The surface we are looking at belongs to YhjD, a protein from Bacillales. It runs from a loop, across strand residues, to the start of a helix, and has aromatic rings in the middle and charged side chains at its edges. A helical minibinder of 65 residues covers it.

Here is the target: MSKIPTDIRHLIEQSIYLPMTATVLNKDMNVVKKSPFKLKDPYLHLIEEALKLVQKDLAEVRKELRRQKVKVLKAKQDEAFTTYTFYYNGYEEHHSYFNPRIRNKVNELIEHYLFKTEKKSGIPTS

And here is the starting binder: SAYEREHRRLAGIIEAIEDYLEENPDDKEAKRLGRKFVPGFKRAAAKFPAPLRQRVAYLERLANQ

Every structure you will meet is computed, and every effect on binding is a prediction drawn from the modelled interface, with nothing measured.

The binder's first helix lays Ile13, Ile17 and Tyr20 along the target's Phe81, Phe98 and Pro100. Its second helix adds Ala30, Leu33 and Phe37. Each round makes substitutions in the current lead, the best design so far, and is judged against it.

We begin with Y20R, which ranks far worse. The binder's Tyr20 rests against the target's Phe98, Pro100, Arg101 and Asn104, and hydrogen-bonds to Arg103 and Asn104. With arginine there, the binder cannot be placed reliably. Losing the ring while bringing a positive charge near the target's arginines is a plausible cause.

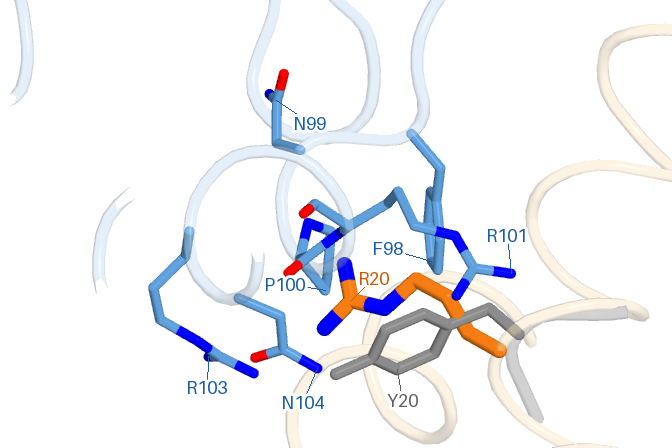
Y20R laid onto the earlier pose near target Phe98, Pro100, Arg101 and Arg103, with the old side chain gray, the new one orange and target residues blue. Here and below, any dashes link polar atoms that lie close in one sampled model; the text counts only contacts that most of the models share.

Next comes I17Y, a turn back along the helix, and it is predicted to be strongly deleterious. Ile17 sits against the target's Phe81 and Phe98, while the tyrosine variant has no trustworthy binding mode. The space there is probably too small for a ring.

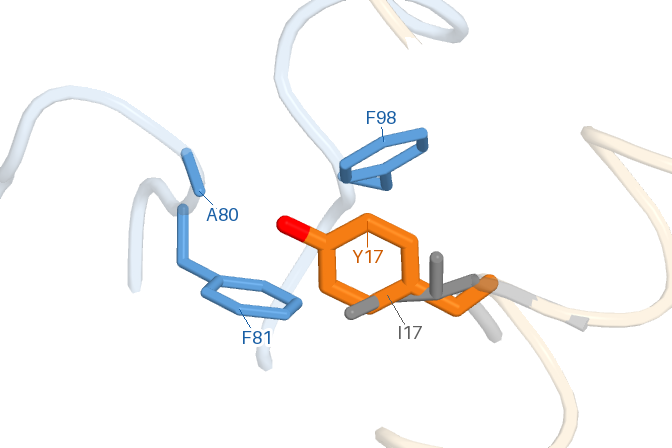
I17Y with target Ala80, Phe81 and Phe98.

Round three, Y20F, ranks better. Removing the hydroxyl gives up the hydrogen bonds, but the ring keeps its place against the target's Phe98, Pro100, Arg101 and Asn104, and binder Ala16 now meets target Phe81. This suggests that the ring is what the site values. The variant becomes the current lead.

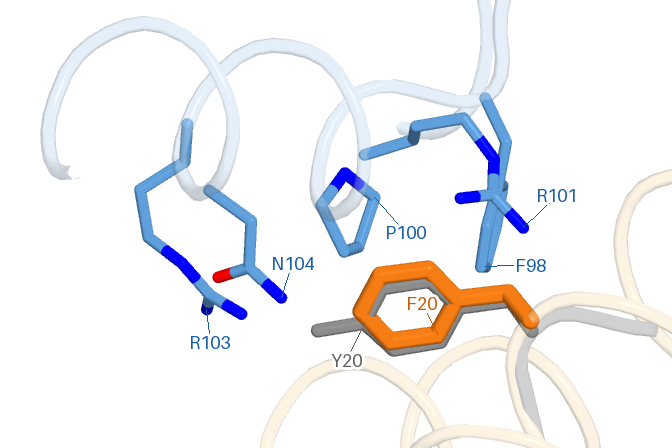
Y20F with target Phe98, Pro100, Arg101, Arg103 and Asn104.

The pair E23Y/L33R ranks far worse. In the lead, Glu23 on the first helix forms a salt bridge with target Arg101, and Leu33 on the second covers the target's Glu79, Ala80, Phe98 and Pro100. The variant yields no dependable complex. Breaking the bridge or burying a charge could each be responsible, and we cannot separate them.

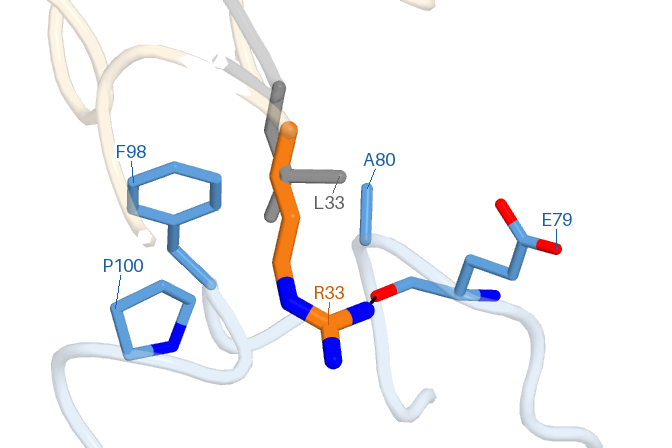
L33R with target Glu79, Ala80, Phe98 and Pro100.

I13V is predicted to be neutral. Valine is a carbon smaller than isoleucine but still reaches the target's Phe81, so that carbon seems to add little. The lead keeps Ile13.

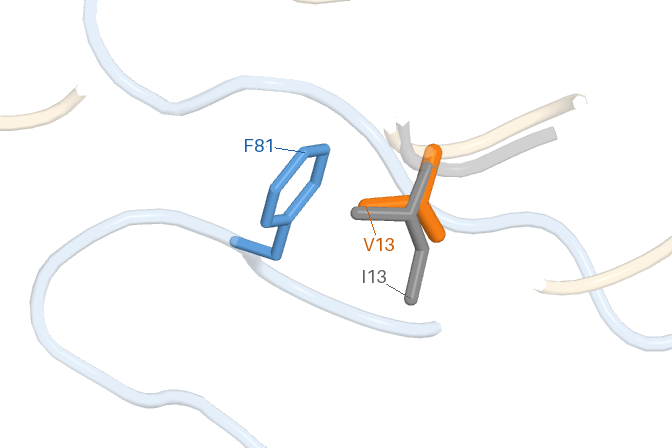
I13V beside target Phe81.

In round six, E15N/F37Q ranks better. Position 15, on the first helix, has no lasting contact with the target as either residue. On the second helix, Gln37 leans on target Ala80 just as phenylalanine does, while some packing by the binder's Ala16, Leu33 and Lys36 disappears. These contacts do not explain the gain, and neither substitution can take sole credit. Both are carried forward.

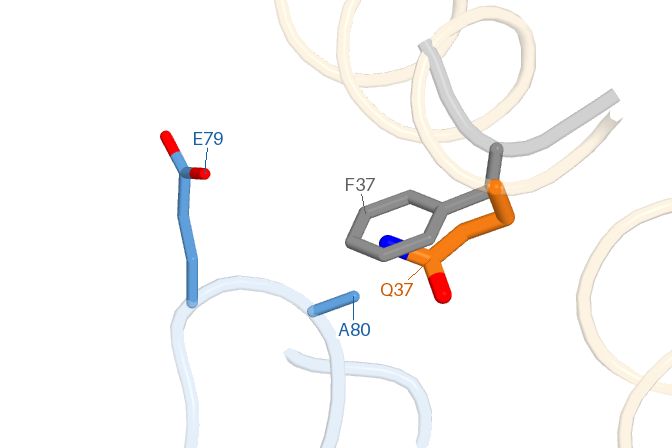
F37Q with target Glu79 and Ala80.

Staying at position 37, we have Q37W, which ranks worse. Tryptophan extends beyond the target's Ala80 to Asp78 and Phe81, and binder Leu33 regains Ala80. So more contact need not mean a better design. Perhaps a bulky ring is an awkward fit beside this target loop.

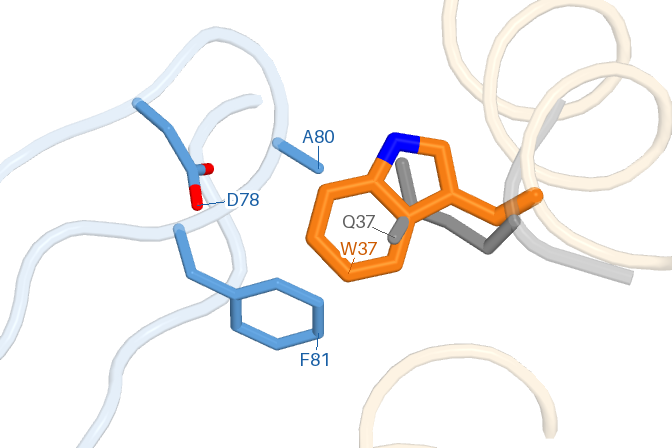
Q37W with target Asp78, Ala80 and Phe81.

For F20M, the prediction is strongly deleterious. Methionine still meets the target's Phe98, Pro100 and Arg101 but lets go of Asn104, and binder Ala30 parts from target Phe98. A flexible hydrophobic chain apparently cannot stand in for a flat, rigid ring.

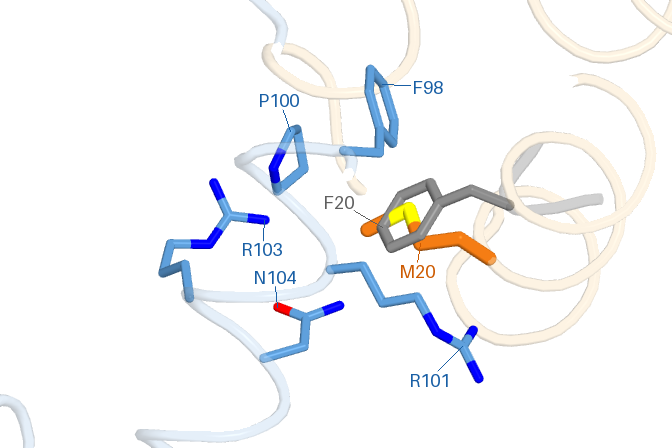
F20M with target Phe98, Pro100, Arg101, Arg103 and Asn104.

Round nine brings I17V/F20V, and it ranks worse. Val17 keeps target Phe98 but loses Phe81, while Val20 holds only Pro100 and Arg101. The binder's Asp19 replaces Glu23 as the partner of target Arg101, and its Gln37 leaves target Ala80. The smaller side chains probably underfill the interface, though the cost cannot be assigned to either one.

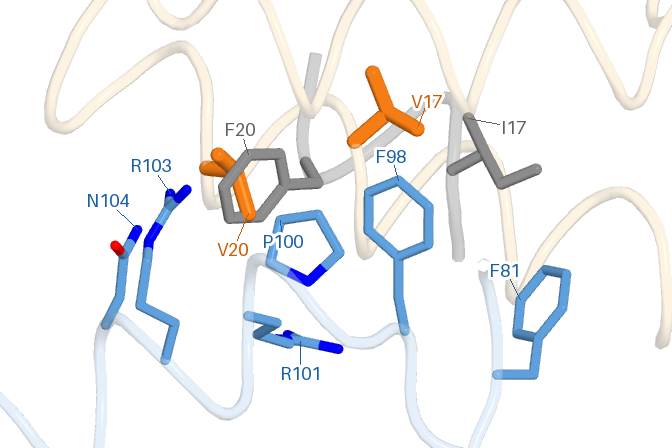
I17V/F20V with target Phe81, Phe98, Pro100, Arg101 and Asn104.

E23Q/D27S ranks far worse. In the lead, Glu23 pairs with target Arg101, and Asp27, in the loop between the first two helices, pairs with target Arg103. Neither uncharged replacement stays in touch with the target. Binder Glu29 picks up a salt bridge to Arg103, evidently without making up the difference. The acids appear to matter, at least as a pair.

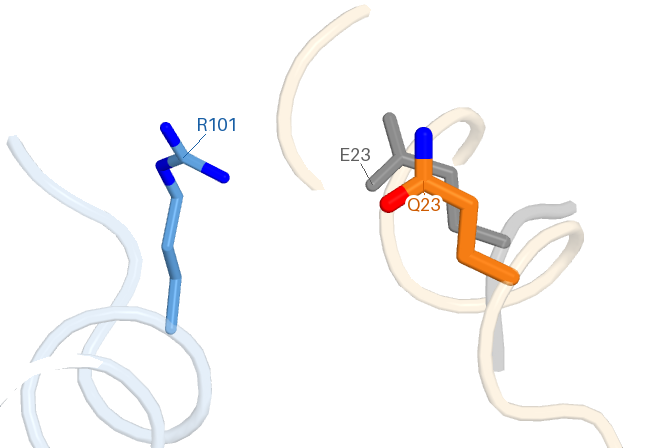
E23Q beside target Arg101.

Now take I13L, which is predicted to be beneficial. Leucine lies against the target's Phe81 as isoleucine does, but Phe41, on the binder's second helix, now joins it there. Moving the side chain's branch away from the backbone may let the helices close more snugly around that ring. This is our new lead.

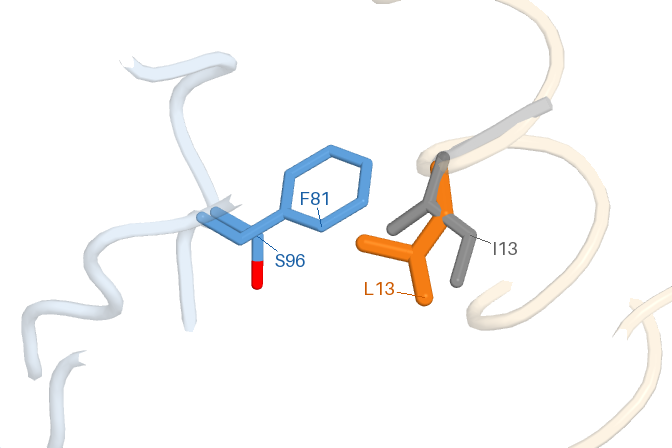
I13L with target Phe81 and Ser96.

With A30K, on the second helix, the design ranks far worse. Alanine's methyl group tucks against the target's Phe98 and Pro100, whereas lysine only grazes Asn104. The effects spread: binder Phe20 loses target Asn104, binder Asp27 loses its salt bridge, and binder Arg9 ends up near the like charge of target Lys76. A long, charged side chain presumably cannot fit, and shifts the binder.

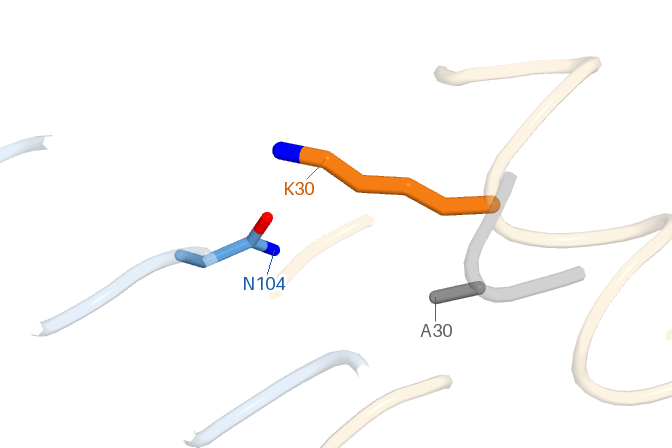
A30K near target Asn104, with the old binder laid onto the new pose.

Round thirteen is Q37V, and it ranks about the same. In the current lead, Gln37 touches the target's Ala80 and Phe81. Valine merely brushes Ala80, while the binder's Leu33 and Lys36 gain packing against the same target loop. Close contact from position 37 seems dispensable, and glutamine stays.

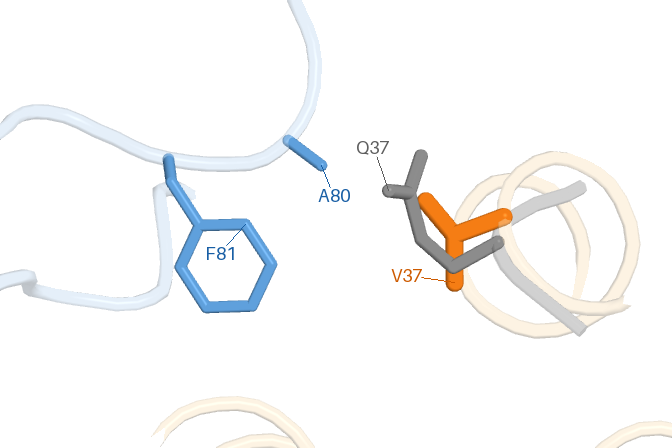
Q37V with target Ala80 and Phe81.

A16W/I17W, on the first helix, is predicted to be strongly deleterious. In the lead, Ala16 skims the target's Phe81 and Phe98, and Ile17 sits firmly against them. With both tryptophans, the binder's placement becomes uncertain. Crowding would agree with what we saw for I17Y, although this round isolates neither substitution.

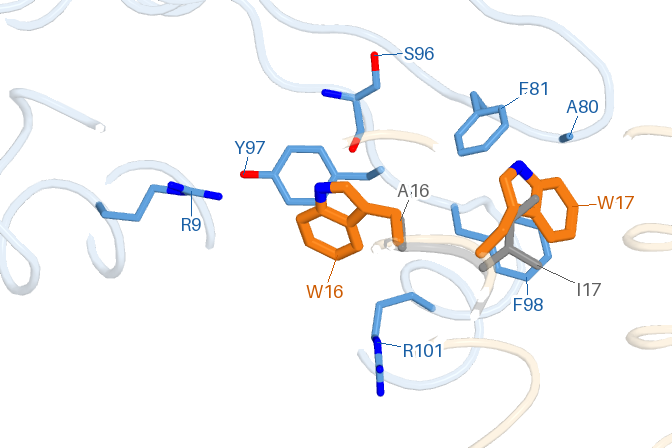
A16W/I17W laid onto the earlier pose, near target Phe81, Ser96, Tyr97 and Phe98.

Over on the second helix, K36Q is predicted to be neutral. The salt bridge to target Glu79 becomes a hydrogen bond, and binder Glu29 no longer sits close to that acid. A weaker attraction may be offset by less repulsion. The lead retains Lys36.

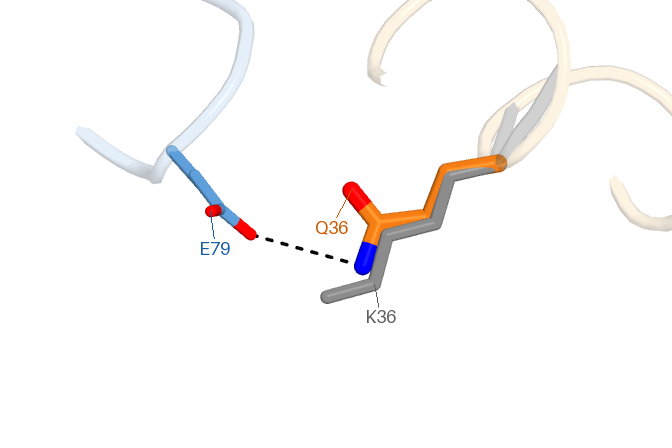
K36Q beside target Glu79.

L13K ranks level with the current lead. Lysine preserves the contact with target Phe81 and also reaches Ser96. Its hydrocarbon stem can probably do leucine's job while its charged tip stays in water. Leu13 remains.

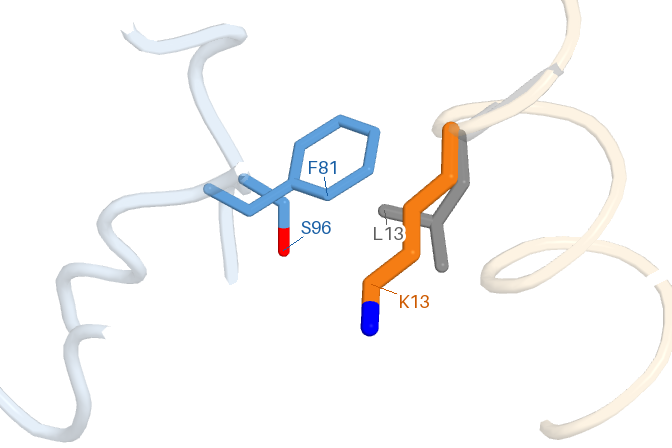
L13K with target Phe81 and Ser96.

The best design of the series is therefore I13L/E15N/Y20F/F37Q. It ranks far better than the start, and its interface is predicted with confidence.

Its sequence is: SAYEREHRRLAGLINAIEDFLEENPDDKEAKRLGRKQVPGFKRAAAKFPAPLRQRVAYLERLANQ

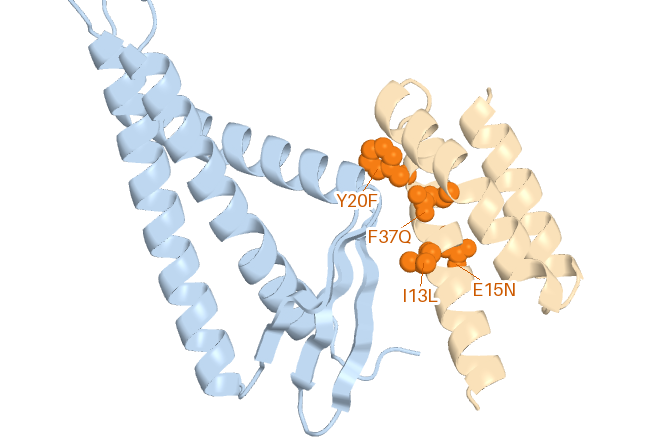
The whole final complex, with the target pale blue, the binder pale orange and the side chains that differ from the start as orange spheres.

So what does YhjD want from a binder? The predictions favor a closely fitted hydrophobic core over the target's Phe81, Phe98 and Pro100. On the binder, that means phenylalanine at 20, a medium aliphatic side chain such as isoleucine at 17, a small alanine at 30 and probably leucine at 33. They also favor keeping the acids at 23 and 27 opposite the target's Arg101 and Arg103, though the evidence for 23, 27 and 33 comes only from paired substitutions.

The binder's edges are more forgiving. Leucine or lysine serves at 13, lysine or glutamine at 36, and glutamine or valine at 37. What the predictions discourage is a large ring at 17 or 37, a positive charge in the core, or a position 20 without its aromatic ring.